Interviewer: The surface this binder covers is a patch of helices, loops and a little strand on MraZ, a transcriptional regulator from Actinomycetes.

The target sequence is: MFVGTHTPRLDEKGRLLVPSRYREALAGGFYLTRGQGPCLHVYPRADFERRYEELRAATATNPSVRDYLRVMLAGASEEELDKQGRFTLPPTLRSFAGLDREVAVVGAGERLEVWDLAAWDERFAQAEASYDGVQLDDLPGFL

The starting minibinder, 65 residues long, is: SREERRERMARMMAFLSQLIQDSRAALRLGAGGKATPANVQFNREMLEAAANFFEAVRQEYEASS

Designer: It meets that surface with two helices. Every structure and binding outcome here is predicted, not measured.

Interviewer: Which binds more strongly, the start or a design with the binder change Phe42→Gln?

Designer: The start, by prediction. Phe42, on the second helix, rests against target Arg34, Gly35, Gln36, Val71 and Phe96. Glutamine keeps only Arg34 and Phe96, probably filling this site less well than a ring.

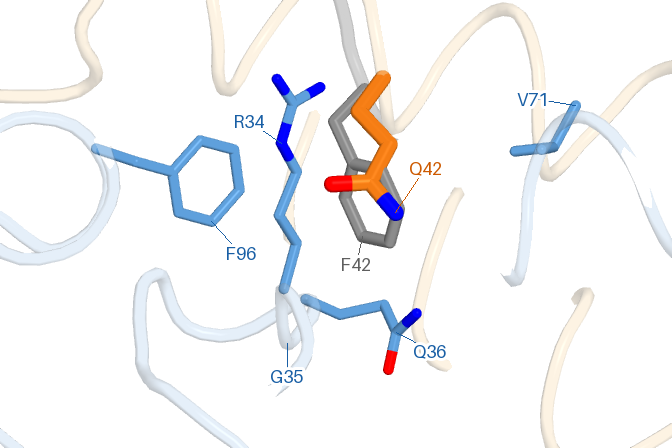
Phe42→Gln, with the old side chain gray, the new one orange, and target Arg34, Gly35, Gln36, Val71 and Phe96 blue. Here and below, any dashes link polar atoms that lie close in one sampled model; the text counts only contacts that most of the models share.

Interviewer: What is the expected effect of Phe53→Asn?

Designer: Decline. Farther along that helix, Phe53 covers target Leu55, Ser64, Val65 and Tyr68. Small, polar asparagine gives up Leu55 and Tyr68, and new contacts elsewhere apparently cannot compensate.

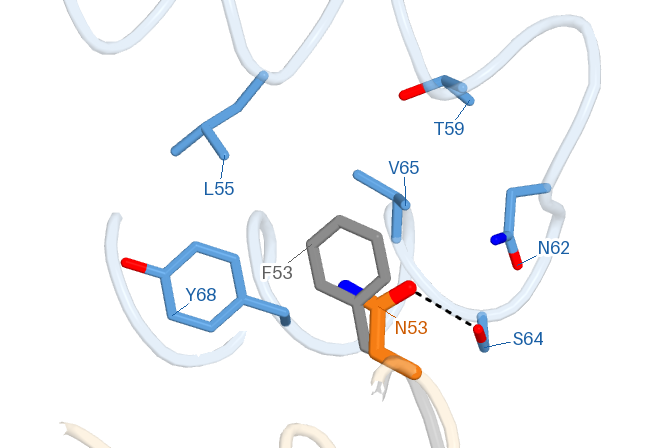
Phe53→Asn beside target Leu55, Ser64, Val65 and Tyr68.

Interviewer: True or false: Ala38→Trp costs some binding.

Designer: True, predicted binding falls. Alanine, early in the second helix, grazes target Phe96, while tryptophan lies against Thr92, Ser95 and Phe96. Those added contacts don't explain the loss.

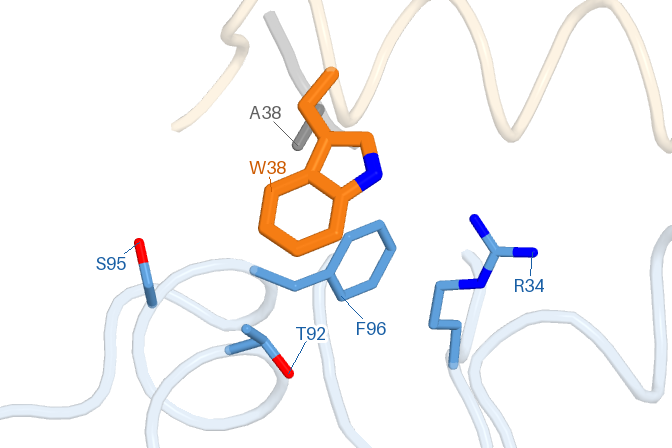
Ala38→Trp beside target Thr92, Ser95 and Phe96.

Interviewer: Should Asn43→Gln be avoided?

Designer: Not necessarily; it is modelled as neutral. Asn43 hydrogen-bonds to the backbone of target Gln36. The longer amide also reaches Gly35, but binder Phe42 loses touch with Gln36. The start remains the current lead.

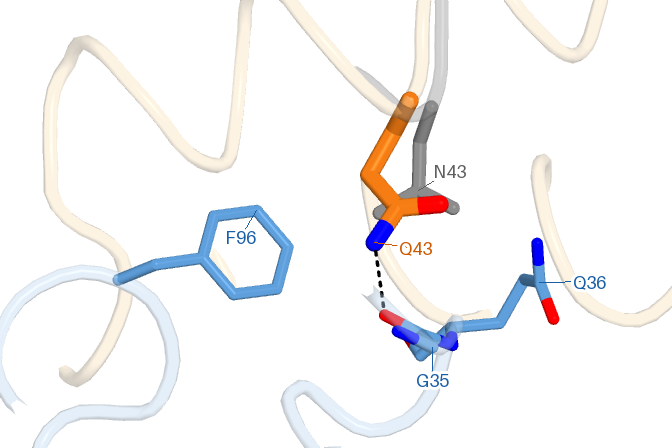
Asn43→Gln beside target Gly35 and Gln36.

Interviewer: Is Leu19→Val neutral?

Designer: No, it is predicted to help, and this design becomes the current lead. Leucine, on the first helix, leans on target Tyr68. Valine only brushes Tyr68 and Gln36, but binder Leu16 and Ala50 now meet Tyr68. A shorter side chain may let them settle around the ring.

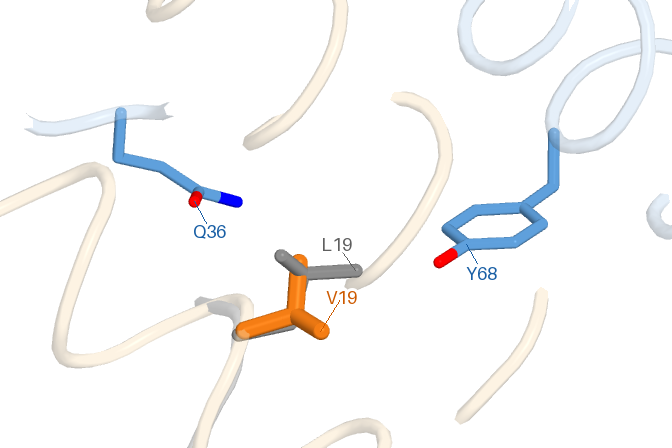
Leu19→Val beside target Gln36 and Tyr68.

Interviewer: Is Leu16→Gly deleterious?

Designer: Yes, computed binding weakens. Glycine loses leucine's contact with target Tyr68, and binder Phe53 loses that ring too. Glycine's flexibility may also loosen the helix.

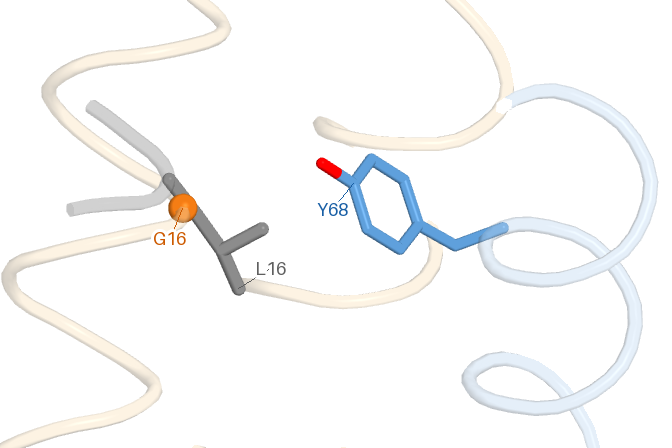
Leu16→Gly beside target Tyr68.

Interviewer: How does Glu60→Leu rank against the current lead?

Designer: They look equivalent in prediction, so glutamate stays. Late in the second helix, neither side chain holds a steady target contact in this comparison.

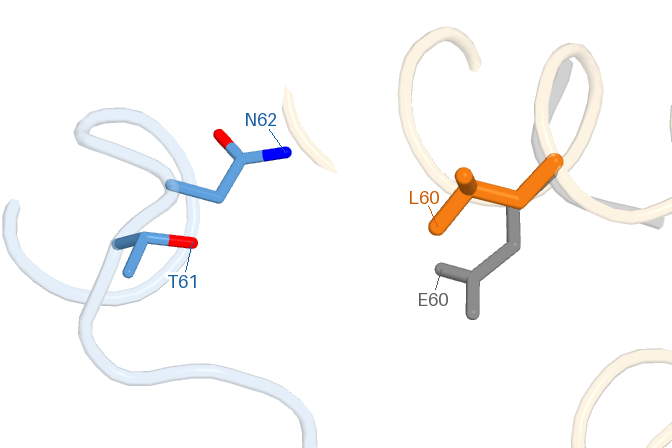
Glu60→Leu with target Thr61 and Asn62.

Interviewer: What verdict describes the prediction for Ala49→Gly?

Designer: Weaker. Alanine's methyl group sits against target Tyr68, whereas glycine only skims Tyr68 and Ser64. Lost packing and a less stable second helix could both contribute.

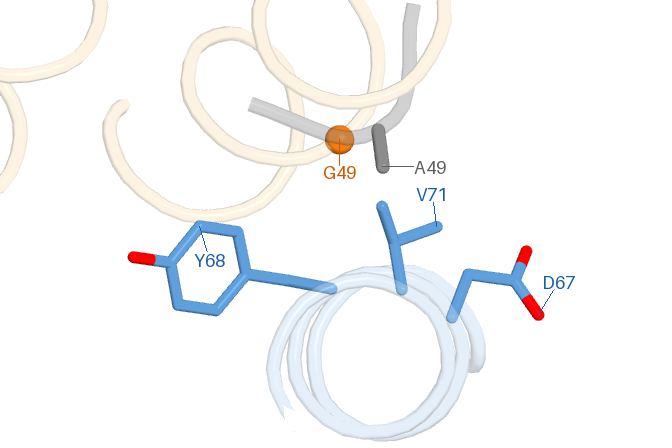
Ala49→Gly beside target Asp67, Tyr68 and Val71.

Interviewer: True or false: Gly32→Gln sacrifices binding.

Designer: False; it gains predicted binding and joins Val19 in the current lead. Neither residue, at the end of the first helix, steadily touches the target, though binder Ala49 picks up target Asp67. The benefit may be indirect, since glutamine favors a helix more than glycine does.

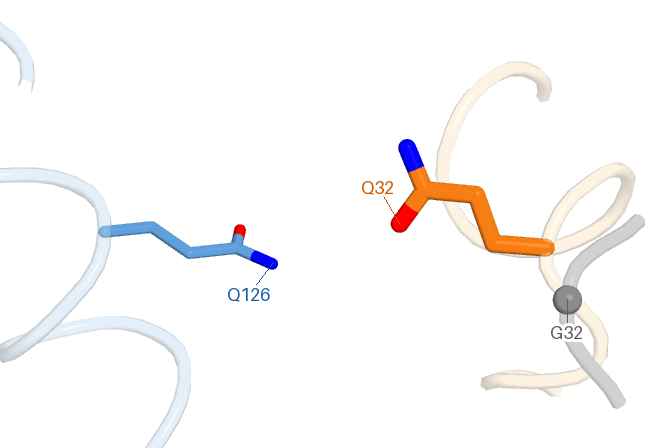
Gly32→Gln with target Gln126.

Interviewer: Is Asn43→Arg one to avoid?

Designer: Yes, predicted binding drops sharply. Asparagine nestles against target Gln36 and bonds to its backbone. With arginine, no reliable placement of the binder emerges. Perhaps a site that accepts either amide cannot accommodate a long, charged side chain.

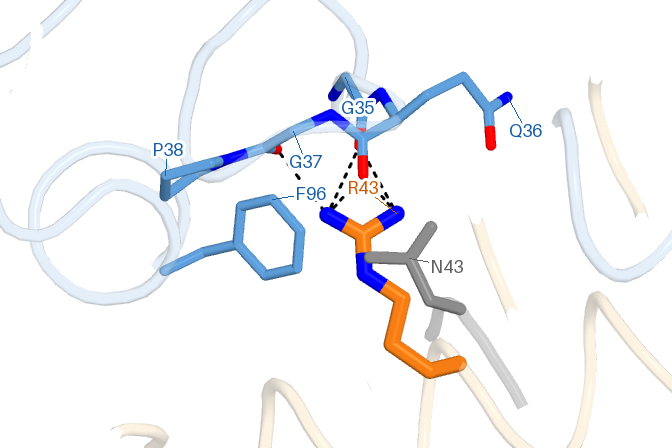
Asn43→Arg with target Gly35, Gln36, Gly37, Pro38 and Phe96.

Interviewer: Is Ala26→Gly neutral for binding?

Designer: Yes, as modelled, and alanine stays. Its first-helix contact with target Gln36 fades, and binder Lys34 stops packing against target Glu122, at no evident cost.

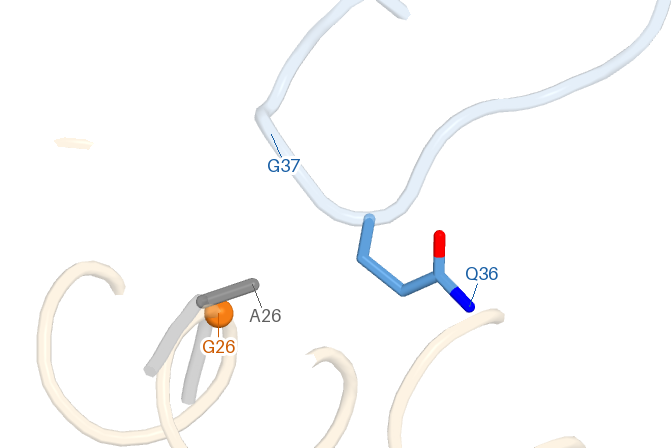
Ala26→Gly beside target Gln36 and Gly37.

Interviewer: Does Ala26→Leu harm binding?

Designer: Yes, it is predicted to. Leucine trades alanine's packing against target Gln36 for glancing contact with Gln36, Gly37 and Pro38. In the binder's loop, Lys34 loses its salt bridge to target Glu122 and Thr36 its hydrogen bond to the backbone of target Phe96, although binder Asn39 gains one there. The extra bulk may displace the loop.

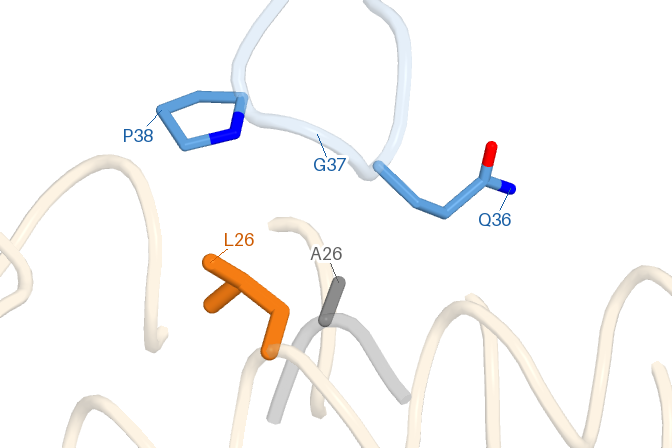
Ala26→Leu beside target Gln36, Gly37 and Pro38.

Interviewer: Which binds more strongly, the Met12→Val design or the current lead?

Designer: The variant is predicted to, and it takes over. Methionine, on the first helix, contacts target Leu55, while valine meets Glu54, Leu55 and Ala58. Binder Arg8 now lies against target Glu54 and Ala57, and binder Arg11 forms a salt bridge with Glu54. Some packing against target Glu122 and Asp67 is lost, but compact valine may let this end of the helix sit closer.

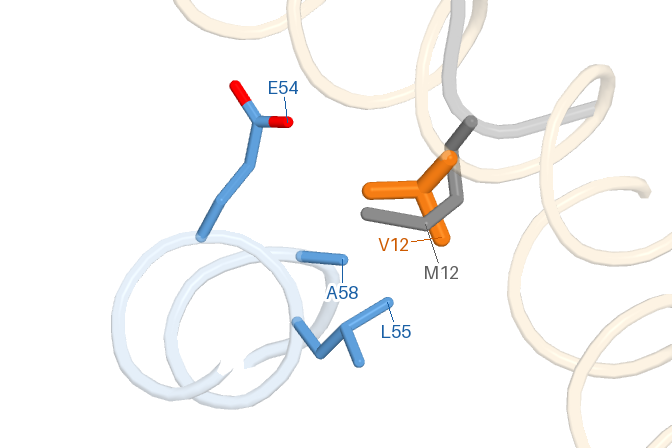
Met12→Val beside target Glu54, Leu55 and Ala58.

Interviewer: What consequence is expected from Phe15→Ile?

Designer: None. Phenylalanine covers target Arg51, Leu55 and Tyr68, while isoleucine scarcely reaches the first two. The ring stays, though its contacts seem dispensable.

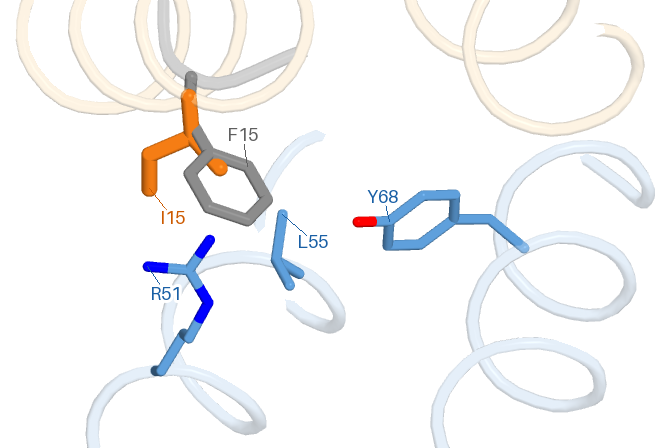
Phe15→Ile beside target Arg51, Leu55 and Tyr68.

Interviewer: True or false: Ala38→Glu gives up some binding.

Designer: False; predicted binding holds. Glutamate keeps alanine's contact with target Phe96 and adds a hydrogen bond to Ser95. That brings no clear gain, so it isn't carried forward.

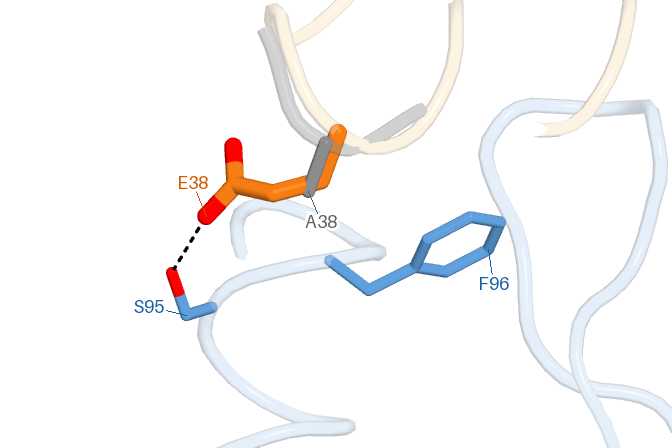
Ala38→Glu beside target Ser95 and Phe96.

Interviewer: Should one steer clear of Ala38→Gly?

Designer: Not necessarily; it computes as neutral, and alanine stays. Contact with target Phe96 becomes faint, suggesting that this position contributes little.

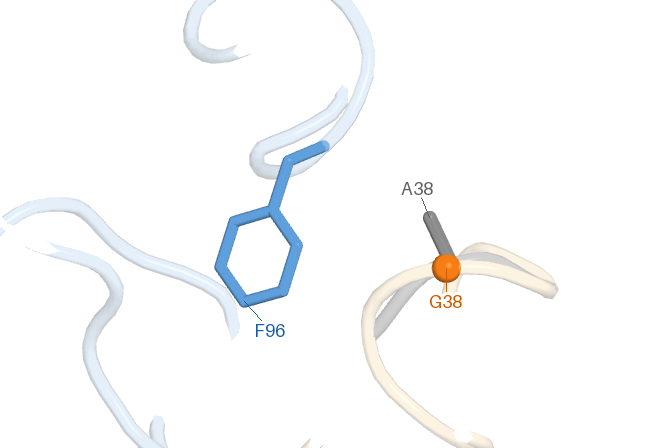
Ala38→Gly beside target Phe96.

Interviewer: Is Val19→Ile a neutral change?

Designer: Yes, by prediction, so valine remains. Both only graze target Gln36 and Tyr68. Unlike leucine, both branch next to the backbone, so shape may matter more here than size.

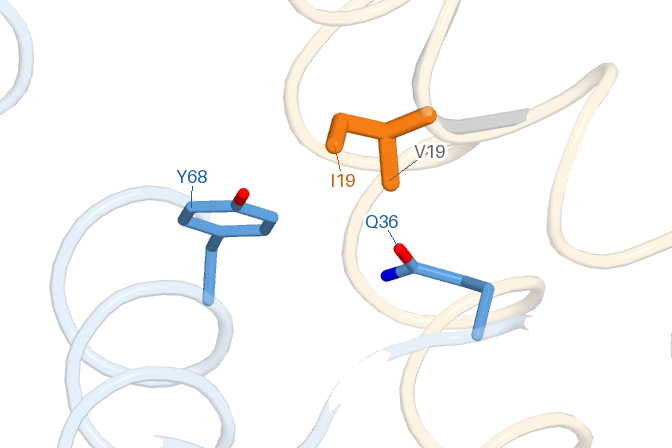
Val19→Ile beside target Gln36 and Tyr68.

Interviewer: Is Phe42→Tyr detrimental?

Designer: No, it is modelled as neutral, and phenylalanine stays. Tyrosine keeps target Arg34, Gly35, Val71 and Phe96, loses Gln36, and hydrogen-bonds to the Arg34 backbone. Binder Asn39 also gains a bond to the backbone of target Gly37. Given the glutamine result, the ring is probably what counts.

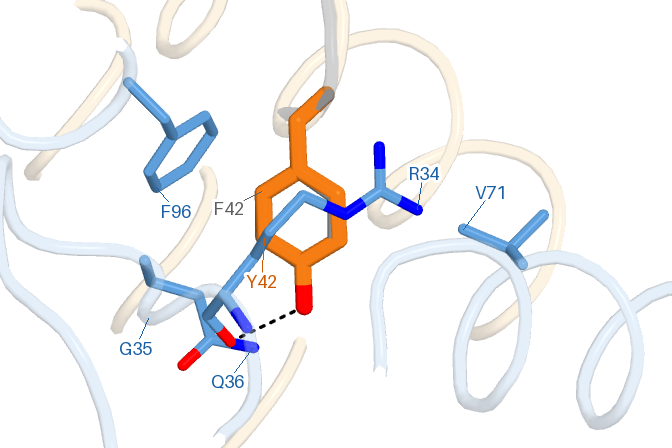
Phe42→Tyr beside target Arg34, Gly35, Gln36, Val71 and Phe96.

Interviewer: Rank Phe53→His against the current lead.

Designer: The current lead is predicted to bind far more strongly. Phe53 spans target Leu55, Ala58, Ser64, Val65 and Tyr68. With histidine the binder sits differently, and the new side chain hydrogen-bonds to target Glu78. Like asparagine, it seems too polar for the largely hydrophobic original site.

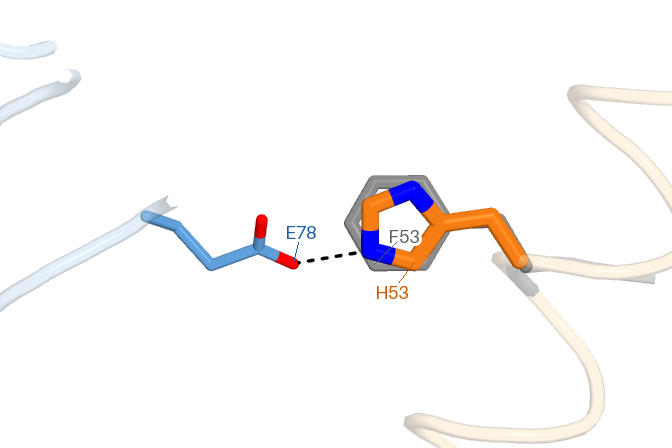
Phe53→His with target Glu78, the old binder overlaid on the new pose.

Interviewer: Which design is best overall?

Designer: The one carrying Met12→Val, Leu19→Val and Gly32→Gln. It is predicted to bind far better than the start, with a confidently modelled interface.

Its sequence is: SREERRERMARVMAFLSQVIQDSRAALRLGAQGKATPANVQFNREMLEAAANFFEAVRQEYEASS

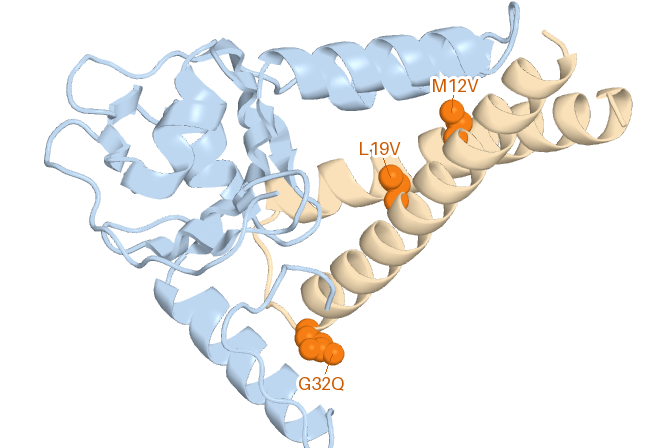
The final complex, with the target pale blue, the binder pale orange and the side chains that differ from the start as orange spheres.

Interviewer: So what does this target want from a binder?

Designer: The predictions favor two aromatic anchors on the second helix: phenylalanine or tyrosine at 42, against target Arg34, Val71 and Phe96, and phenylalanine at 53, against target Leu55, Val65 and Tyr68. They also favor binder Leu16 and Ala49 against that tyrosine, and an amide at 43 to bond with the backbone of target Gln36. On the first helix, they prefer valine at 12, valine or isoleucine at 19, and glutamine over glycine at 32.

Predicted binding suffers with glutamine at 42, polar residues at 53, arginine at 43, glycine at 16 or 49, and bulky hydrophobic residues at 26 or 38.